Client: The target is the ribonuclease VapC from Verrucomicrobiales, with this sequence: MSFKILPDTSAWISFFRDATDETGLKLRKLIELEADIYLCGPIVTEVLQGIRHDKDYKKILKLFELPDYFVMDCEVYEYAAEIYRGCRAKGFTIRSTMDCLIAATAITQDAHLLHQDRDYESIARVFPLKIW

The starting nanobody, numbered sequentially along its chain, is: DVQLVESGGGLVQPGGSLRLSCAASGDTSSINSMGWYRQAPGKQRELVATISIEGNTRYADSVKGRFTISRDNAKNTVYLQMNSLRPEDTAVYYCNAYSYIRGDGPVEYWGQGTLVTVSS

In silico complex, binder last:
């Protein structure tokens, strides 16, 4: 069965740096296996805004034309708020609104999230987020 | 380590109801969430509903308001109550369990599937 994979910002950064951390190696393997990789707006913005050189920026922008994108709607925005509130009620403070948006998207689209952020592990304890 | 056994499928008329059950056995303590997927002939398997260990649920748009997922933690069993069934709900329904252990990565478990046919 083919899984939808949503690599978060840190996974892409690790991959583009050829880093040897676990997350970067997982993303490299998924790309080599031609896994069903998706993007979403917040991830694209966060990756692109961190690129200093115009040549690298244009190369990555072109690369980001290949995957399909998950589109967010009002229901996803509301669900992201539910995620924040539900986690807080269980004693987990999620420090980034972007993390809640990305998690809501992954759950709604039945995607596995590839990440390096412990906040996503907290979300997965409370909500049906699947981590890769 | 985890075995999933579905039951409750069958033939039903449009507008009818069915209740699916999925019993989990084995090393169930690491399960974070469970869910139901379905696959119609010639189509990809798609998510129908999920429920976390804490009881938080999410539904595919196509089944919202008609299907309800619930969990009996004492029995390690999830249920899918399917109301107002339509011919397009015809599919093999699969139970899924997701387990995550930090450092070991994710593990997913699948049942054998139970057939639901909605037909006049």

Where does it sit?

Consultant: Its CDR2 lies over the target's Val126, Phe127 and Pro128 and reaches the helices carrying Tyr79, Lys90 and Thr108. CDR3 meets the target's Glu121, His112 and the tail from Lys130 to Trp132, while the framework touches Asp110. Every structure and outcome here is computed, with no experiment to confirm it. Each round is compared with the template, the best design so far.

Client: Would the Tyr98Thr/Pro106Leu variant be predicted to bind better or worse than the template?

Consultant: Much worse, with no reliable placement on the target. In the template's CDR3, Tyr98 lies against the target's Lys130 and Ile131 and hydrogen bonds to the Ile131 backbone, while Pro106 touches Ile131 and Trp132. Threonine lacks the reach and leucine frees the backbone, so either could loosen this hold.

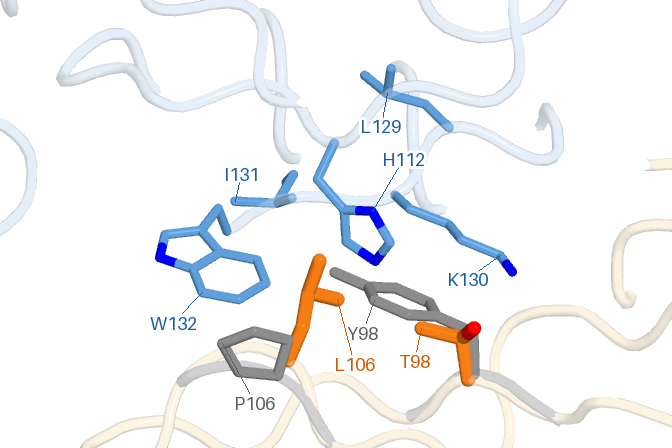
Tyr98Thr/Pro106Leu laid onto the template's pose near Lys130, Ile131 and Trp132, with old side chains gray, new ones orange and target residues blue. Dashes in these pictures mark polar contacts in a single prediction; the discussion ignores those that don't recur across predictions.

Client: Rate Ser52Arg/Glu54Gly as positive, negative or null for predicted affinity.

Consultant: Strongly negative, most likely; the pose becomes uncertain. Ser52 in CDR2 hydrogen bonds to the target's Val126 backbone, close against Phe127 and Pro128, where arginine may not fit. Glycine also removes Glu54's salt bridge to the target's Lys90.

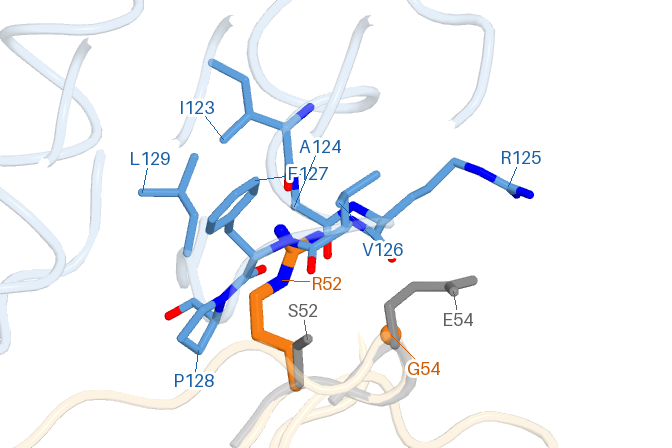
Ser52Arg/Glu54Gly laid onto the template's pose beside Val126, Phe127 and Pro128.

Client: Does Ser33Met/Thr50Val cost us any predicted binding?

Consultant: Yes, a great deal, and no dependable complex emerges. Ser33 in CDR1 and Thr50 in CDR2 both rest on the target's Pro128. Methionine adds bulk and valine removes a hydroxyl, so this spot may prefer small polar neighbours.

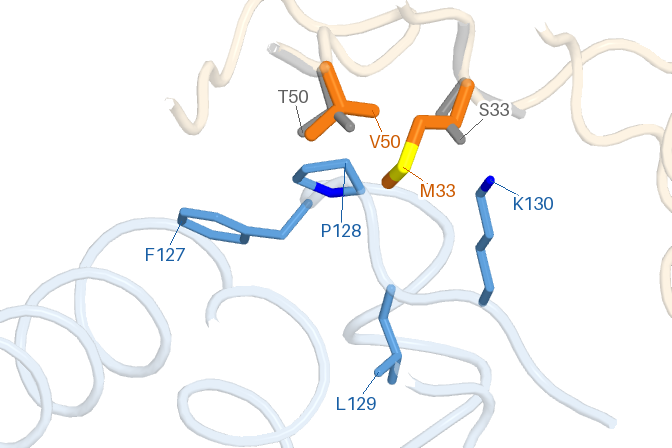
Ser33Met/Thr50Val laid onto the template's pose around Pro128.

Client: Is Asn96Gln/Arg102Tyr expected to bind worse?

Consultant: Yes, far worse, without a settled pose. In CDR3, Asn96 hydrogen bonds to the target's Lys130, and Arg102 forms a salt bridge with Glu121, though near the like-charged Arg118. Glutamine may overshoot the first partner, and tyrosine brings no charge for the second.

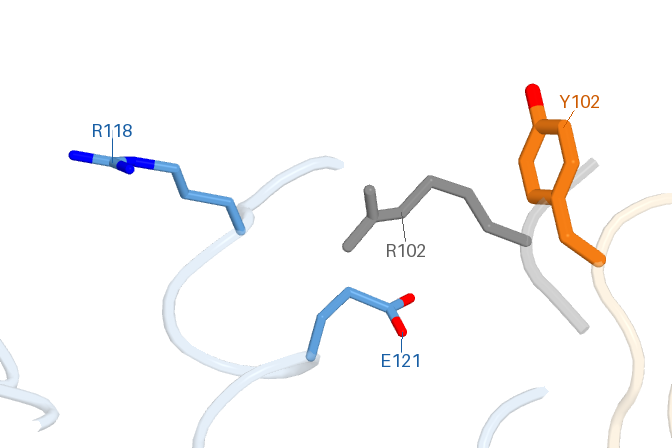
Arg102Tyr with the target's Arg118 and Glu121.

Client: Consider Ile51Thr/Arg58Gly. Does it raise, lower or preserve predicted binding?

Consultant: It lowers it sharply, leaving the placement unclear. Within CDR2, Ile51 only grazes the target's Pro128, but Arg58 covers Tyr79 and Ile107 and hydrogen bonds to Thr108. Glycine would leave that patch bare, although the change at 51 could also disturb the nanobody itself.

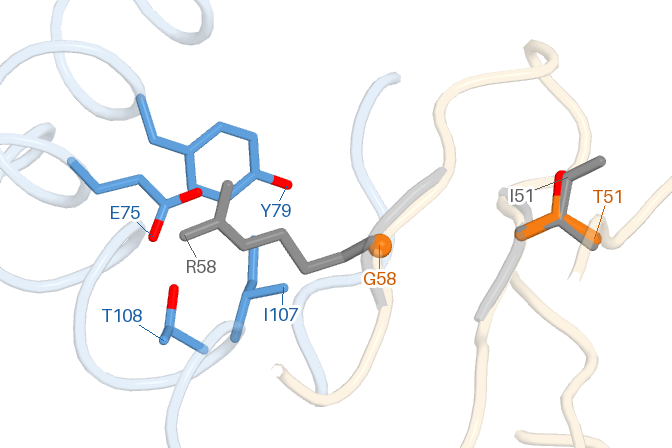
Ile51Thr/Arg58Gly laid onto the template's pose near Tyr79, Ile107 and Thr108.

Client: Should Thr50Ile/Ser52Tyr bind better or worse?

Consultant: Far worse by prediction, with no trustworthy docking. Both original side chains are small and sit against the target's Pro128. Larger ones plausibly crowd it, and tyrosine could hardly reproduce serine's short hydrogen bond to the target's Val126 backbone.

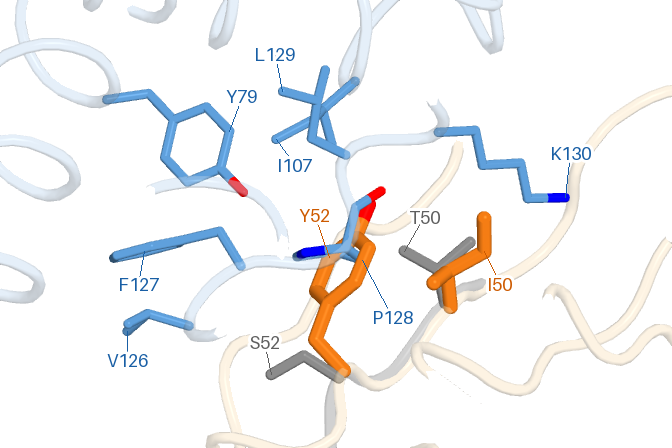
Thr50Ile/Ser52Tyr laid onto the template's pose at Val126, Phe127 and Pro128.

Client: How would you rate Asn56Val/Ile101Leu for affinity?

Consultant: Very negative, the prediction says, and the pose is unresolved. Asn56 in CDR2 hydrogen bonds to the target's Val126 backbone and touches Phe127. Valine may lose that bond while adding little surface. Ile101 in CDR3 has no consistent contact, but its change cannot be ruled out.

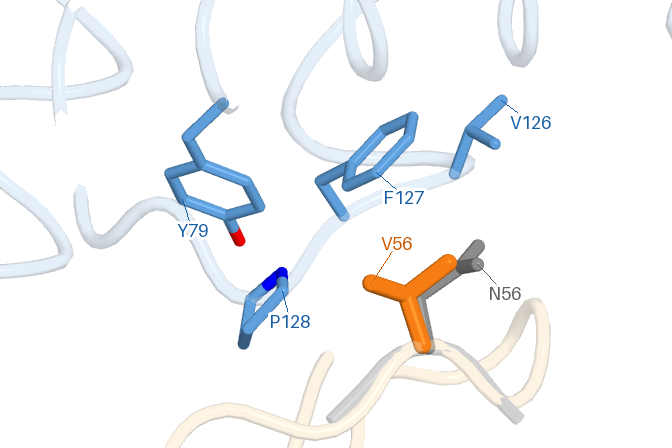
Asn56Val laid onto the template's pose by Val126 and Phe127.

Client: Is there a predicted cost to Glu54Asn/Asn56Val?

Consultant: Yes, a heavy one, with no convincing complex. Besides putting valine at 56 again, this swaps Glu54 for a shorter, neutral residue that cannot form the salt bridge to the target's Lys90. Two polar links from CDR2 probably go together.

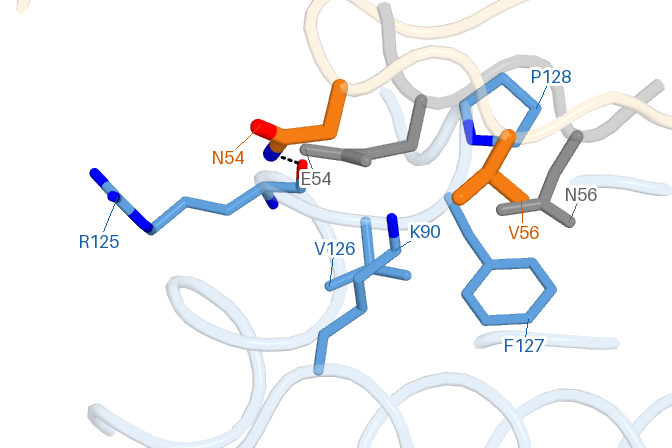
Glu54Asn/Asn56Val near the target's Lys90, Val126 and Phe127.

Client: Is Glu54Leu/Arg102Tyr going to bind worse?

Consultant: Yes, much worse in the prediction, which finds no firm placement. Leucine might keep Glu54's contact with the target's Val126, but the charge pairs with Lys90 and Glu121 both become impossible. Which matters more is unknown.

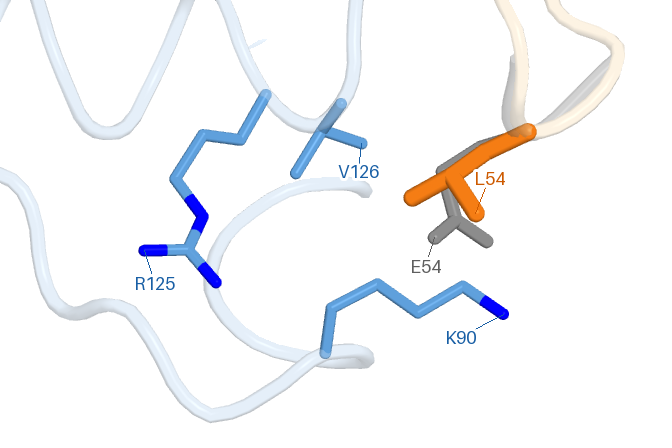
Glu54Leu beside the target's Lys90, Arg125 and Val126.

Client: What does Asn56Ser/Tyr98Phe do to modelled binding?

Consultant: It lowers it greatly, and the pose is in doubt. Phenylalanine keeps the ring at 98 but lacks the hydroxyl that presumably bonds to the target's Ile131 backbone. Serine at 56 may fall short of the target's Val126 and Phe127.

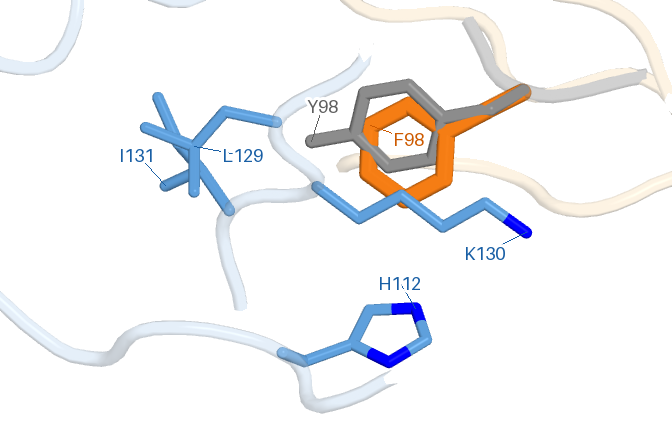
Tyr98Phe laid onto the template's pose near Lys130 and Ile131.

Client: Would Tyr98Ala/Pro106Trp be expected to bind better or worse?

Consultant: Much worse, with no credible pose. Alanine gives up the ring and hydroxyl facing the target's Lys130 and Ile131. Tryptophan offers more surface toward the target's Trp132, but may crowd it or alter the loop shape that proline supports.

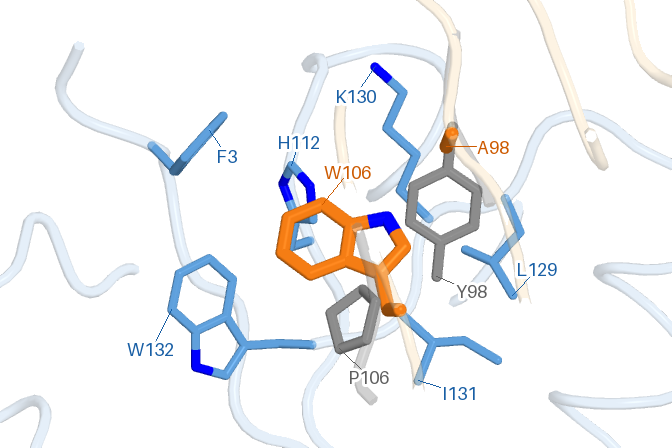
Tyr98Ala/Pro106Trp laid onto the template's pose along Lys130, Ile131 and Trp132.

Client: Rate Gly105Ile/Glu108Asp for predicted affinity.

Consultant: Strongly positive, most likely, and it becomes the template. Asp108 in CDR3 keeps glutamate's hydrogen bond to the target's His112 and salt bridge to Lys130. It loses contact with Phe3, and the binder's Trp110 leaves the target's Met1. Neither residue at 105 touches the target consistently, so the contacts don't explain the gain. A shorter acid or a stiffer loop might.

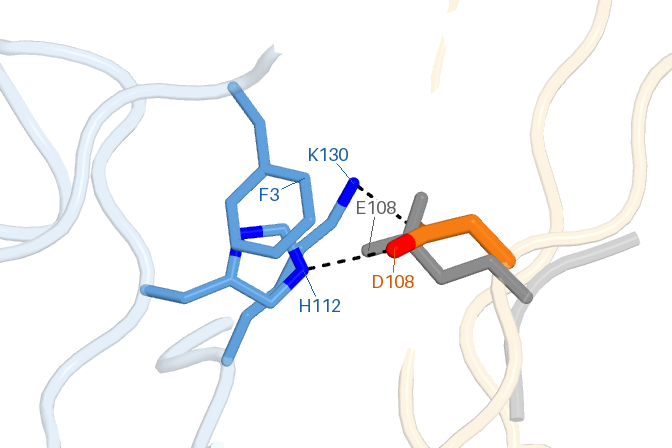
Glu108Asp with the target's Phe3, His112 and Lys130.

Client: Does Ile53Pro/Pro106Asp cost us anything?

Consultant: Yes, much of the predicted binding is lost, along with any clear pose. Ile53 only brushes the target's Arg125, but proline could distort CDR2. Aspartate at 106 puts a charge where proline rests on the target's Trp132.

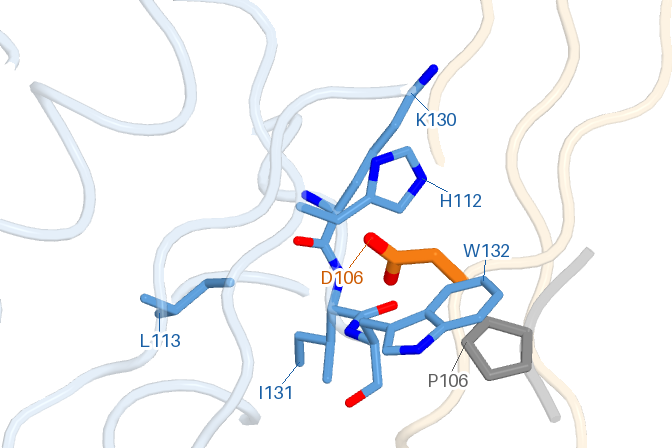
Pro106Asp laid onto the template's pose near Ile131 and Trp132.

Client: Is Asn56His/Tyr100Arg predicted to bind worse?

Consultant: Yes, worse. His56 touches the target's Val126 and Phe127 but loses asparagine's backbone hydrogen bond. In CDR3, Arg100 replaces tyrosine's hydrogen bond to the target's Glu121 with a salt bridge and touches Ile131, while the binder's Asp108 gains contact with Phe3. These gains apparently fail to repay what is given up.

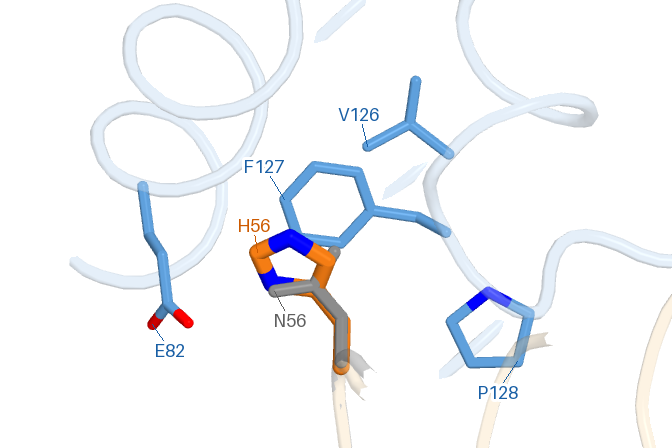
Asn56His beside the target's Val126, Phe127 and Pro128.

Client: Consider Thr50Arg/Asn56Gly. Does modelled binding rise, fall or hold?

Consultant: It falls steeply. Arg50 still touches the target's Pro128 but presses a positive charge against Lys130, which loses its hydrogen bond with the binder's Asn96. Gly56 bonds to the target's Val126 backbone to backbone but gives up Phe127. The binder's Leu47 also leaves Asp110. Glu54 gains a salt bridge to the target's Arg125 and Thr57 a hydrogen bond to Tyr79, yet repulsion and lost packing probably outweigh them.

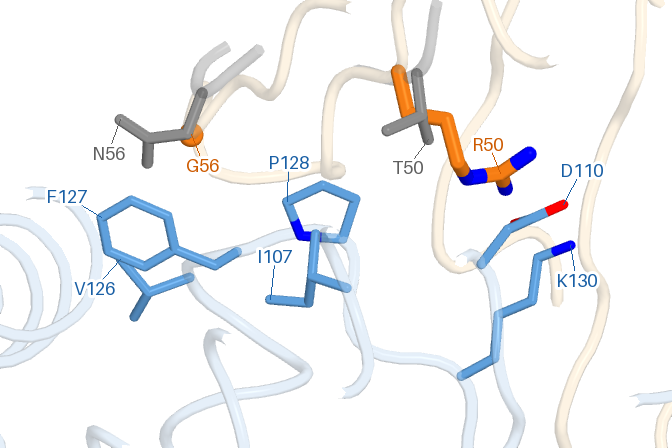
Thr50Arg/Asn56Gly among the target's Val126, Phe127, Pro128 and Lys130.

Client: Would Arg58Lys/Arg102Gln come out better or worse?

Consultant: Far worse for predicted binding, with no assured placement. Lysine keeps the charge at 58 but lacks arginine's flat end, which may be what suits the target's Tyr79, Ile107 and Thr108. Glutamine at 102 also forfeits the salt bridge to the target's Glu121.

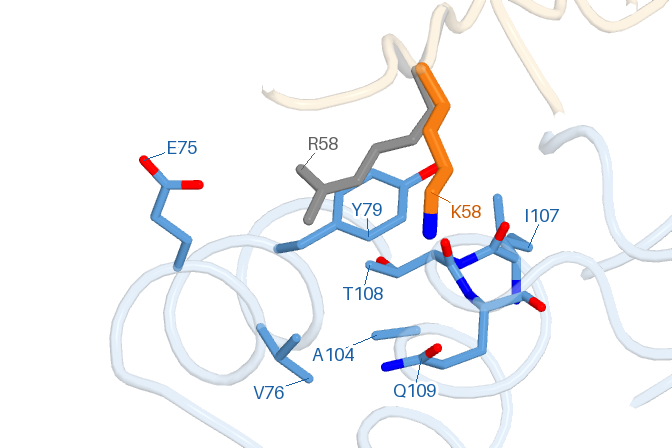
Arg58Lys laid onto the template's pose by Tyr79, Ile107 and Thr108.

Client: Rate Ile53Ser/Asn56Phe for expected affinity.

Consultant: Positive, most likely, so both changes join the template. Phe56 gives up the backbone hydrogen bond but spreads over the target's Gly86, Val126 and Phe127, and the backbone of the binder's Thr57 now bonds to Tyr79. Ser53, like isoleucine, only skims the target's Arg125. A broad nonpolar ring may fill this patch as the smaller replacements could not, though Ser53 may contribute.

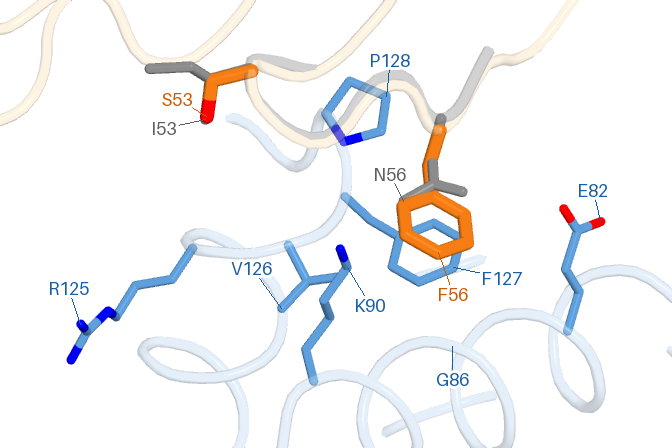
Ile53Ser/Asn56Phe near the target's Gly86, Arg125, Val126 and Phe127.

Client: Does Ser30Asn/Arg58Phe cost any predicted binding?

Consultant: No, it gains, and becomes the template. Phe58 loses arginine's hydrogen bond to the target's Thr108 but still covers Tyr79, Ile107 and Thr108 and adds Glu75. The binder's Phe56 now also touches Lys90. Position 30 in CDR1 has no lasting contact before or after. Flat surface at 58 seems more useful than charge, although the two changes are not separated.

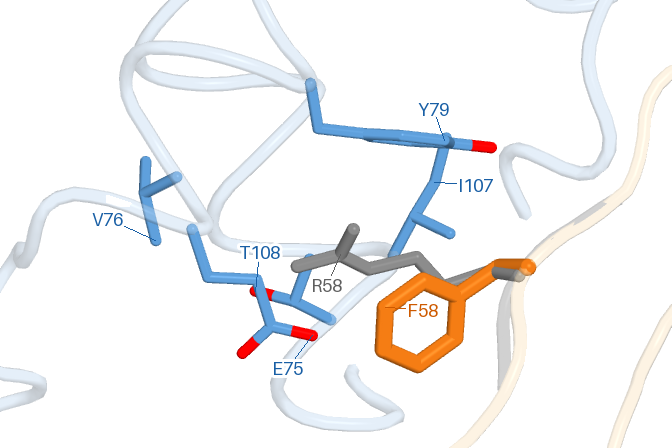
Arg58Phe against the target's Glu75, Tyr79, Ile107 and Thr108.

Client: Which design is best overall?

Consultant: The one carrying Ser30Asn/Ile53Ser/Asn56Phe/Arg58Phe/Gly105Ile/Glu108Asp, which has a confidently modelled interface and is predicted to bind far better than the start. Its sequence is: DVQLVESGGGLVQPGGSLRLSCAASGDTSNINSMGWYRQAPGKQRELVATISSEGFTFYADSVKGRFTISRDNAKNTVYLQMNSLRPEDTAVYYCNAYSYIRGDIPVDYWGQGTLVTVSS

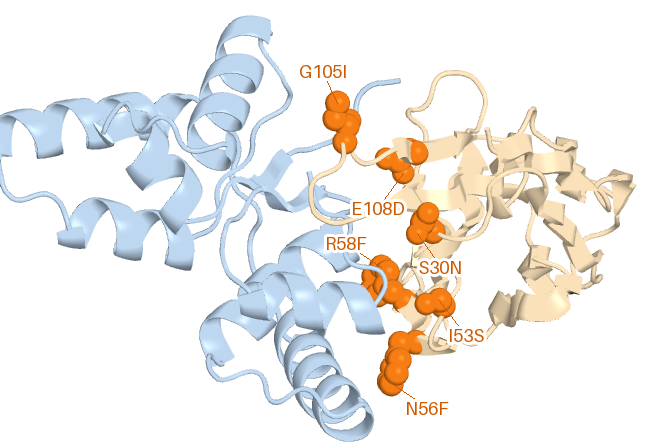
The whole final complex, target pale blue and binder pale orange, with side chains that differ from the start as orange spheres.

Client: So what does this target want from a binder?

Consultant: Changes come in pairs, so each preference is an inference. In CDR2, the predictions favor phenylalanine at 56 over the target's Val126 and Phe127, and at 58 over Tyr79 and Ile107. They favor small polar residues at binder positions 33, 50 and 52 around the target's Pro128, and glutamate at 54 facing Lys90.

In CDR3, they favor a short acid at 108 for the target's His112 and Lys130, alongside isoleucine at 105. The binder's Asn96 and Tyr37 also hydrogen bond to Lys130. Tyr98 and Pro106 hold the target's Ile131 and Trp132, while Tyr100 and Arg102 face Glu121.

The predictions argue against bulk beside the target's Pro128, positive charge near Lys130, and removing the binder's Glu54 charge, Tyr98 hydroxyl or Pro106 ring. At 56 and 58, they disfavor giving up a hydrogen bond unless a broad nonpolar ring takes its place.